A tryptophan on a target helix, with a second tryptophan one turn away, marks the site addressed here. The target is a transcription activator effector binding protein from Sphingobacteriaceae, possibly a single domain of it, and the binder is a helical minibinder of 90 residues.

Target sequence: MKNQIIHSFPVIGITVRTSNADGSAAKDIPELWDRFWSANIAAQIPGVISNDVYSIYTAYDGDYTQPYTTLIGYRVENLDHIPEGLSGLLIEGGSYQQRSVKGNLLKGVVFDAWVDIWNSDIPRAYTSDFEVYGEKAQNPEDAVVDIYLSVKL

Starting binder: SSRRTLAAIISLMERIVRELGNEELEELAEEFKEPVDDNNIEGMREVLEEFFEVVKKVRKDNGVNDDVDREIRMLVLSIVILFQDFLAQQ

Modelled complex:
Amino acid sequence: MKNQIIHSFPVIGITVRTSNADGSAAKDIPELWDRFWSANIAAQIPGVISNDVYSIYTAYDGDYTQPYTTLIGYRVENLDHIPEGLSGLLIEGGSYQQRSVKGNLLKGVVFDAWVDIWNSDIPRAYTSDFEVYGEKAQNPEDAVVDIYLSVKL
Amino acid sequence: SSRRTLAAIISLMERIVRELGNEELEELAEEFKEPVDDNNIEGMREVLEEFFEVVKKVRKDNGVNDDVDREIRMLVLSIVILFQDFLAQQ
């Protein structure tokens, strides 16, 4: 795993405010994904520059045990025109630790990776963290999903 | 809820069946309902894996146009994400 500098970039999608500690995330996040496809959100987002799907965790009240906002969406050219009902987010530039989750997505490997992250000593900044579902994630049985964790210098 | 998440997965599978018009996919989408009713997680995973293998084959064999292909890739990803979130709820 390797730290890298990422420049700020804009994302548009849909959001929900949730928490791990009270079990809300187990209901709120699947419901957000259900809205994403059922309302055809992808078609409503202007200026999409990549087919990669972003699952973003942001606006933490503290650390992963505190409330945060989840956004599902796409990277876009800019935030000039955000459709009604959608949210824009500028991902902060800074230092990130990138890690690749490899395996069969149907066996819960992404969740297992988050459990490992939560139990680790990573110096997380808790600005924004994100999962990238790109070309390598299209074969679910043998996929690569990249996780980016904001970290302190 | 877990129940709503699995219902969303079923709906996405049925959408893929409608887009591709394939009998094997239709049978697998129907077969998925049984392990759902039984709360048989391994059964669910096995049917989804077979479903995705057939999707991949049909896409290659039939040469779907770019708009359809892009939609199918999004639907497959959505099913995977929902199933991952379902597993995290267990």
């Amino acid at each position: 795993m390797k730290n890298q500098i990422i420049h700020s970039f804009p994302v548009i999608g849909i959001t929900v405010r949730t928490s791990n500690a009270d079990g809300s995330a187990a209901k709120d996040i699947p419901e957000l994904w259900d809205r994403f496809w059922s309302a055809n959100i992808a078609a409503q987002i202007p200026g999409v520059i990549s087919n990669d799907v972003y699952s973003i965790y942001t606006a933490y009240d503290g650390d992963y045990t505190q409330p945060y906002t989840t956004l599902i969406g796409y990277r876009v050219e800019n935030l000039d025109h955000i459709p009604e009902g959608l949210s824009g987010l500028l991902i902060e530039g800074g230092s990130y630790q990138q890690r690749s989750v490899k395996g069969n997505l149907l066996k819960g490997v992404v969740f297992d990776a988050w459990v490992d992250i939560w139990n680790s000593d990573i110096p997380r900044a808790y600005t924004s963290d994100f999962e990238v579902y790109g070309e390598k994630a299209q074969n679910p049985e043998d996929a690569v999903v990249d996780i980016y964790l904001s970290v302190k210098l | 809820s877990s129940r709503r998440t699995l219902a969303a997965i079923i709906s996405l599978m049925e959408r893929i069946v409608r887009e591709l018009g394939n009998e094997e996919l239709e049978e697998l989408a129907e077969e998925f309902k049984e392990p759902v009713d039984d709360n048989n997680i391994e059964g669910m995973r096995e049917v989804l894996e077979e479903f995705f293998e057939v999707v991949k084959k049909v896409r290659k064999d039939n040469g779907v146009n770019d708009d359809v292909d892009r939609e199918i890739r999004m639907l497959v990803l959505s099913i995977v994400i929902l199933f991952q979130d379902f597993l995290a709820q267990q």

All structures and outcomes are computed, and none has been measured in an assay. Each candidate is built on and compared with the current lead, initially the starting binder. Edited positions belong to the binder, and the residues they contact belong to the target.

Candidate 1 makes V80W and F83T in helix 4, where V80 rests against the target's L105 and P140, and F83 against L106. Predicted affinity decreases sharply. No reliable bound arrangement emerges. Tryptophan may crowd a tight space, or threonine may leave L106 poorly covered.

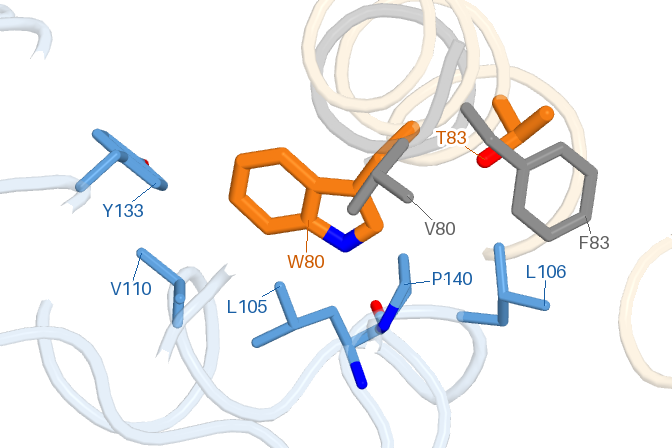
V80W and F83T near target L105, L106 and P140, with old side chains gray, new ones orange and target residues blue. Only one of the repeated predictions is pictured each time, with dashes for its possible hydrogen bonds; the description keeps to bonds found in a majority of the models.

Candidate 2 combines E49H and F52E in helix 3 with I81L and D85Y in helix 4. E49 hydrogen-bonds to the target's N104, F52 covers L106 and P140, I81 meets W33 and Y133, and D85 touches P30. The edits strongly destabilize the modelled complex. Its placement is uncertain, and a charge facing leucine and proline is one of several possible causes.

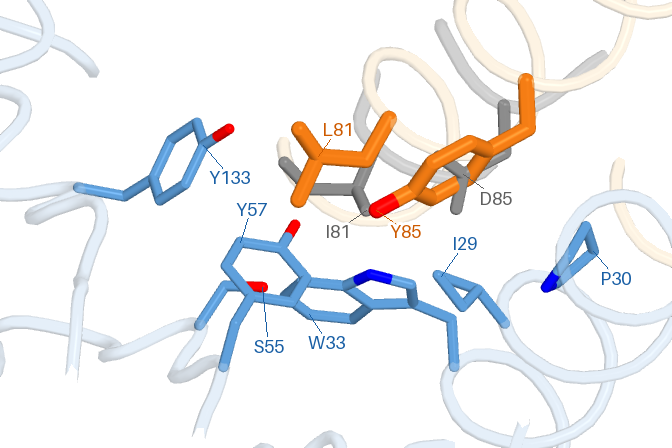
D85Y and I81L near target P30, W33 and Y133.

Candidate 3 carries E14Q, M74S, I81V and Q84E. E14 in helix 1 has no lasting contact, M74 lies against the target's F36 and Y74, I81 against W33 and Y133, and Q84 against L105 and V110. Predicted binding worsens. Q14 stays free, S74 touches W37 with a backbone hydrogen bond, V81 keeps only W33, and E84 merely grazes L105 and the G108–F111 stretch. Looser packing overall may be responsible, but no edit can be singled out.

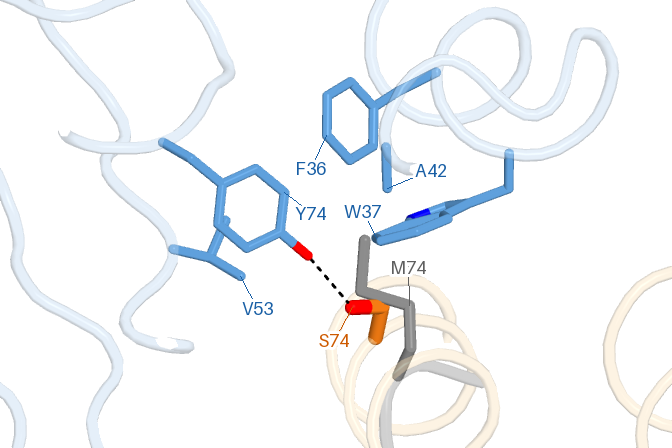
M74S near target F36, W37 and Y74.

Candidate 4 introduces R45Q, L48Y, L77M and F83V. R45 hydrogen-bonds to the backbone of the target's L106 and touches L106 and K107. L48 and F83 also flank L106, while L77 meets V53 and Y133. Computed affinity falls steeply. The binder is no longer placed reliably, plausibly because so much of the pocket around L106 changes at once.

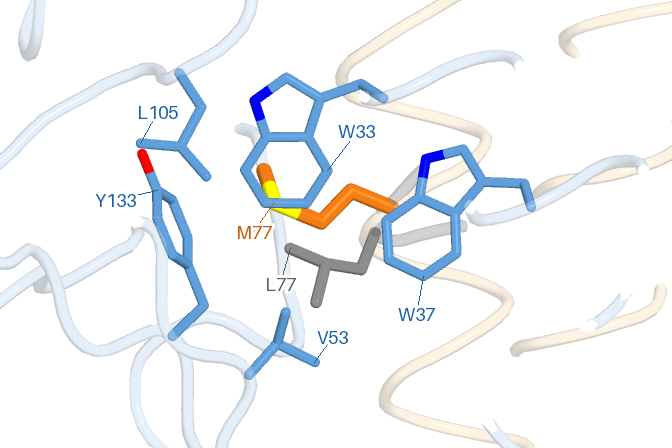
L77M near target V53 and Y133.

Candidate 5 makes F52W alone, enlarging the ring that covers the target's L106 and P140. The edit is predicted to destabilize the complex. W52 keeps P140 but loses L106, and binder M74 parts from target Y74. The larger ring probably fits poorly and shifts the binder.

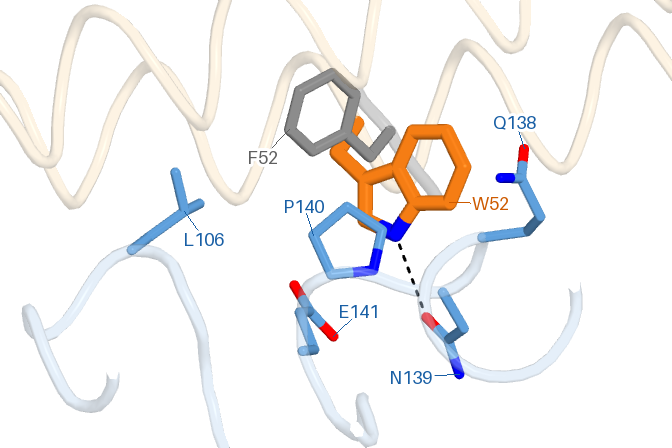
F52W near target L106 and P140.

Candidate 6 pairs I81V, at the target's W33 and Y133, with F83L, at L106. Predicted binding holds, and the current lead stays. V81 touches P30 and W33, and L83 retains L106, although binder L48 loses it. Binder R70 and R73 gain polar contacts with target N51, D52 and G134. Smaller hydrophobic residues appear tolerable here, perhaps helped by those gains.

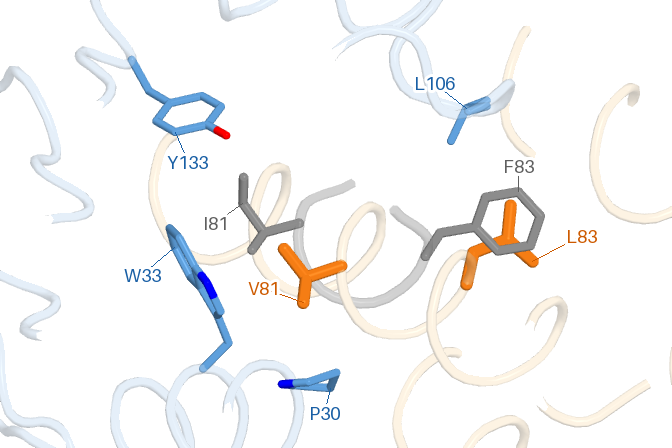
I81V and F83L near target P30, W33, L106 and Y133.

Candidate 7 makes R45H and F52Q. R45 holds the backbone of the target's L106, and F52 covers its side chain and P140. Modelled affinity decreases greatly. No dependable complex is obtained. Histidine lacks arginine's reach and glutamine lacks a hydrophobic ring, so either could weaken the grip on L106.

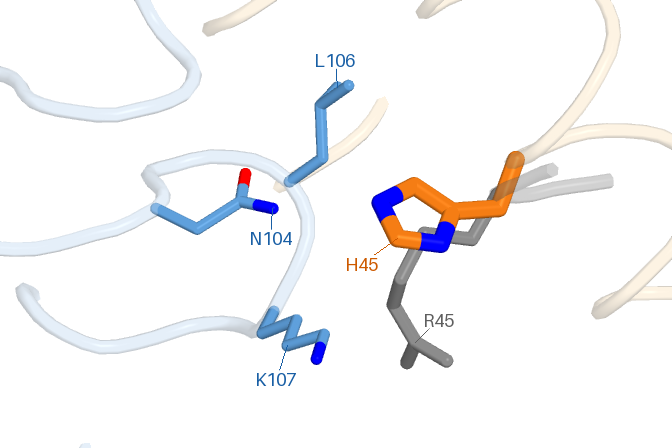
R45H near target N104, L106 and K107.

Candidate 8 combines L48D and E49A, replacing a contact with the target's L106 and the hydrogen bond to N104. The predicted outcome is a much less stable complex. The binding position is unresolved. Aspartate would put a charge beside a leucine, and alanine cannot make the side-chain hydrogen bond.

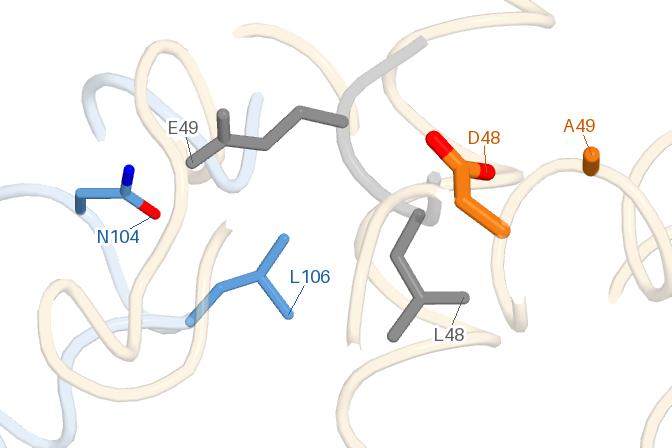
E49A and L48D near target N104 and L106, with the variant laid onto the earlier design's pose.

Candidate 9 makes M74S alone, removing the methionine that lies against the target's F36 and Y74. Computed binding is about the same, and the edit is not kept. S74 only brushes W37. Methionine's packing therefore seems dispensable, and this edit alone does not explain candidate 3.

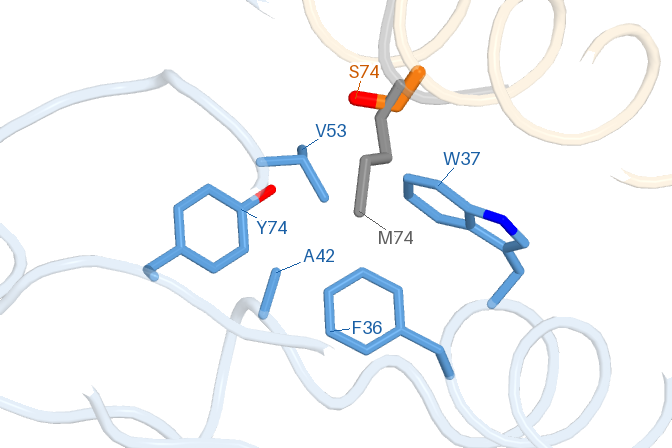
M74S near target F36, W37 and Y74.

Candidate 10 makes L48G, deleting a helix 3 side chain that touches the target's L106. Predicted affinity decreases. G48 has no persistent contact, although binder R70 gains a hydrogen bond to target N51. Glycine probably opens a gap beside L106 and may also loosen the helix.

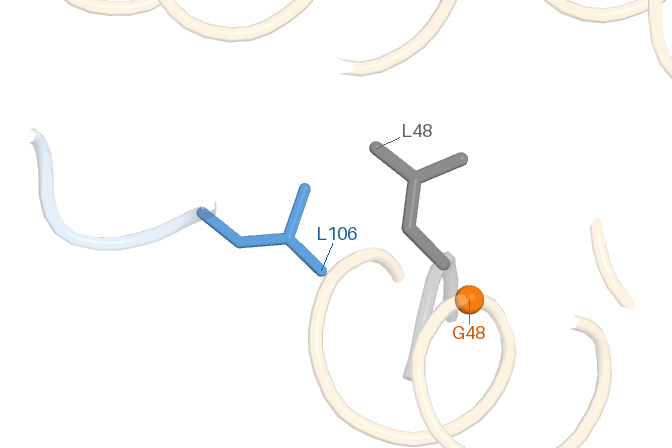
L48G near target L106.

Candidate 11 pairs A8I in helix 1, beside the target's D34, with M74N in helix 4, beside F36 and Y74. The edits strongly stabilize the modelled complex, and both enter the current lead. I8 spans P30 and D34, while N74 leans on W37 and hydrogen-bonds to target Y74. Helix 1 also gains contacts from binder S1, R4 and R15 to target A26, E31 and W37, respectively. Isoleucine may fill spare room and asparagine may supply a well-placed polar group, but their shares cannot be separated.

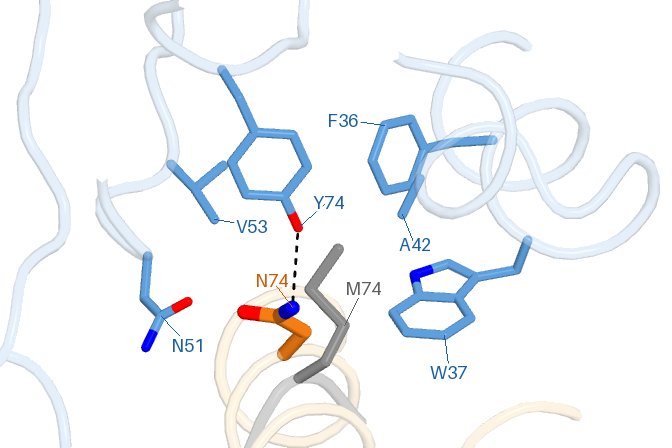
M74N near target W37, N51 and Y74.

Candidate 12 makes L75I, at a helix 4 position lying against the target's W37. Predicted binding holds, leaving the current lead in place. I75 keeps the contact, suggesting that either branched hydrophobic shape suits the ring.

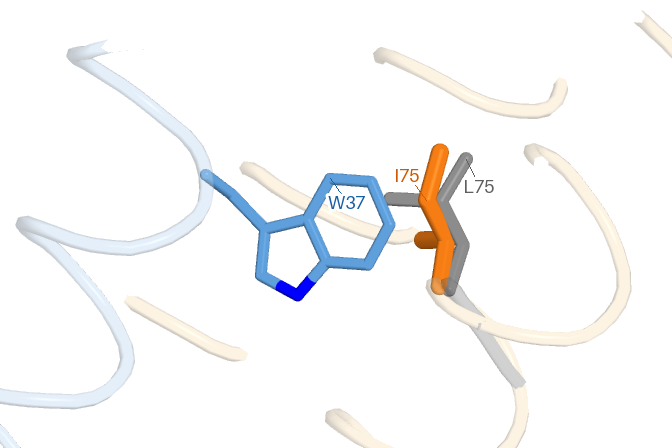
L75I near target W37.

Candidate 13 introduces E53R, E71K, N74K and Q84R. Binder E53 sits near the like-charged target E141, E71 and N74 touch W37, N74 bonds to target Y74, and Q84 meets L105 and bonds to the V110 backbone. Computed affinity drops sharply. No trustworthy arrangement results. Any relief of repulsion at E141 is probably outweighed by long cationic side chains at closely fitted polar contacts.

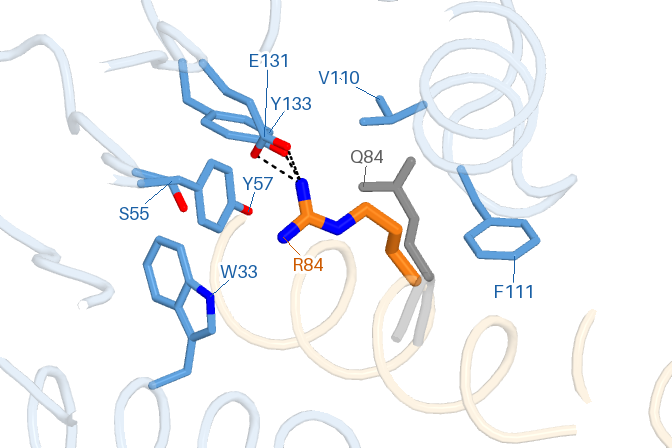
Q84R near target V110, F111 and Y133.

Candidate 14 makes L77T, where the helix 4 leucine meets the target's V53 and Y133. The edit is predicted to stabilize the complex and joins the current lead. T77 keeps both contacts and hydrogen-bonds to Q138, while binder R73 gains a salt bridge with target E135. Threonine likely suits this boundary between hydrophobic and polar surface because it offers both a methyl and a hydroxyl.

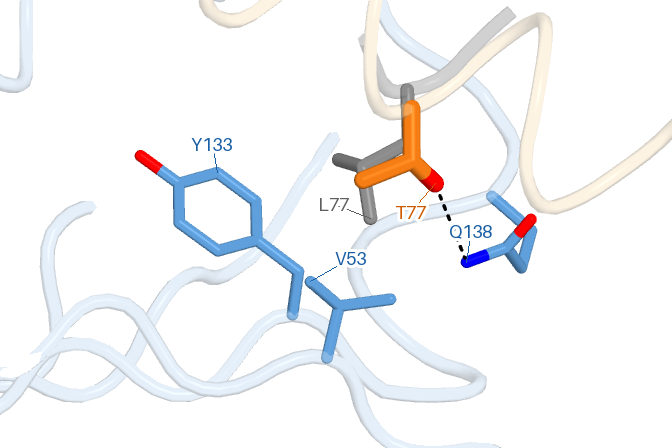
L77T near target V53, Y133 and Q138.

Candidate 15 combines R70N, V80A, Q84E and D85T in helix 4. R70 touches the target's N51, V80 meets L105 and P140, and D85 grazes I29. Q84 touches L105 and hydrogen-bonds to Y133 and the V110 backbone. Predicted binding improves, and all these edits are carried forward. N70 and A80 keep their partners, T85 rests on P30, and E84 hydrogen-bonds to the backbone of V109, V110 and F111. Binder R59 and N74 gain bonds to target Q138 and N51, while R73 loses its salt bridge and T77 leaves V53. A carboxylate suits a run of backbone NH groups, but E84 barely engages them in candidate 3, so any benefit probably depends on its surroundings.

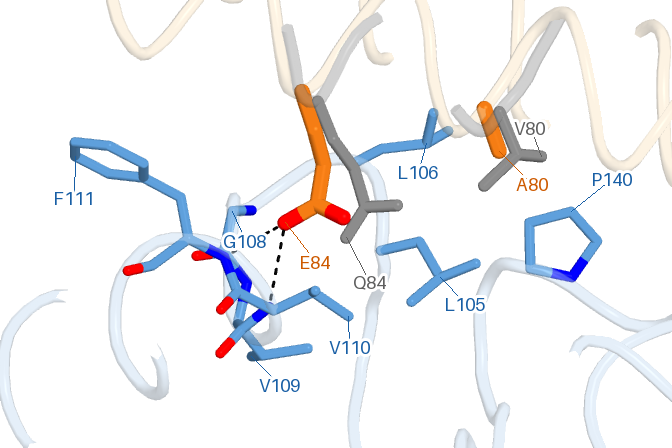
Q84E and V80A near target L105, V109, V110, F111 and P140.

Candidate 16 pairs E49Q with L87F. E49 bonds to the target's N104 and lies close to the like-charged E141, while L87 touches K107. Modelled affinity decreases. Q49 keeps the N104 bond and adds L106, and F87 keeps K107. These local contacts do not explain the decline, although binder R59 and N74 lose bonds to target Q138 and the N51 backbone.

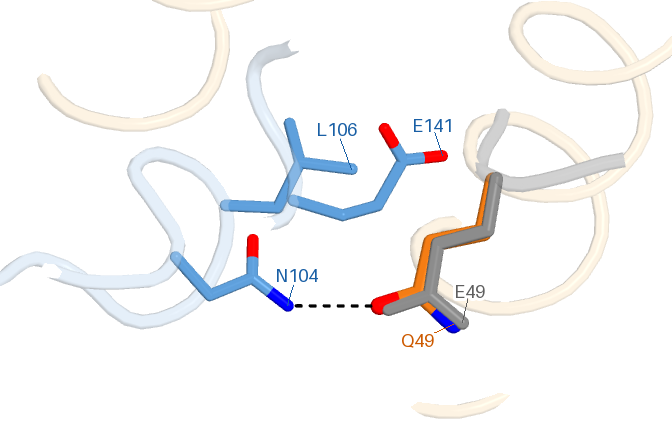
E49Q near target N104, L106 and E141.

The best design overall is candidate 15, carrying A8I, R70N, M74N, L77T, V80A, Q84E and D85T. Its predicted binding is far better than that of the starting binder, and its interface is modelled with confidence.

Final binder: SSRRTLAIIISLMERIVRELGNEELEELAEEFKEPVDDNNIEGMREVLEEFFEVVKKVRKDNGVNDDVDNEIRNLVTSIAILFETFLAQQ

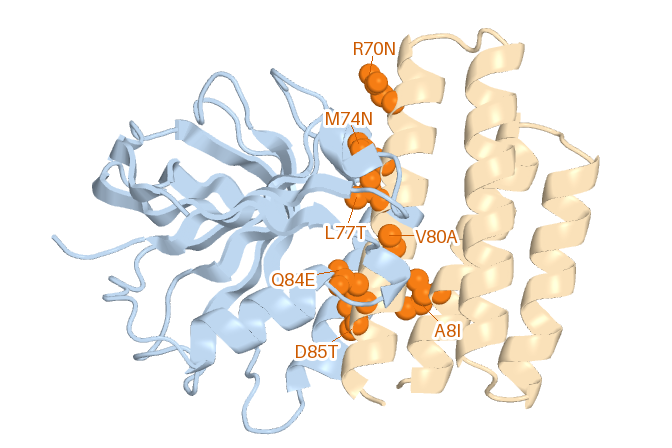
The whole final complex, with the target pale blue, the binder pale orange and side chains that differ from the start as orange spheres.

The predictions favor a binder that encloses the target's L106 with hydrophobic L48, F52 and F83, supported by hydrogen bonds from R45 and E49 to the L106 backbone and N104. They also favor hydrophobic cover for the target's P30, W33 and W37, supplied by binder I8, L12, L75, I81 and L82, with some latitude at positions 75, 81 and 83. Compact polar residues suit binder positions 74 and 77, with asparagine facing target N51 and Y74, and threonine against Y133. The best combination has a small residue at 80 and a glutamate at 84 facing the target's V109–F111 backbone, although neither is tested alone. The predictions disfavor tryptophan at binder position 52 and glycine at 48. On the weaker evidence of combined edits, they also disfavor polar replacements in the pocket around L106, bulk at 80, and long positive side chains at 74 and 84.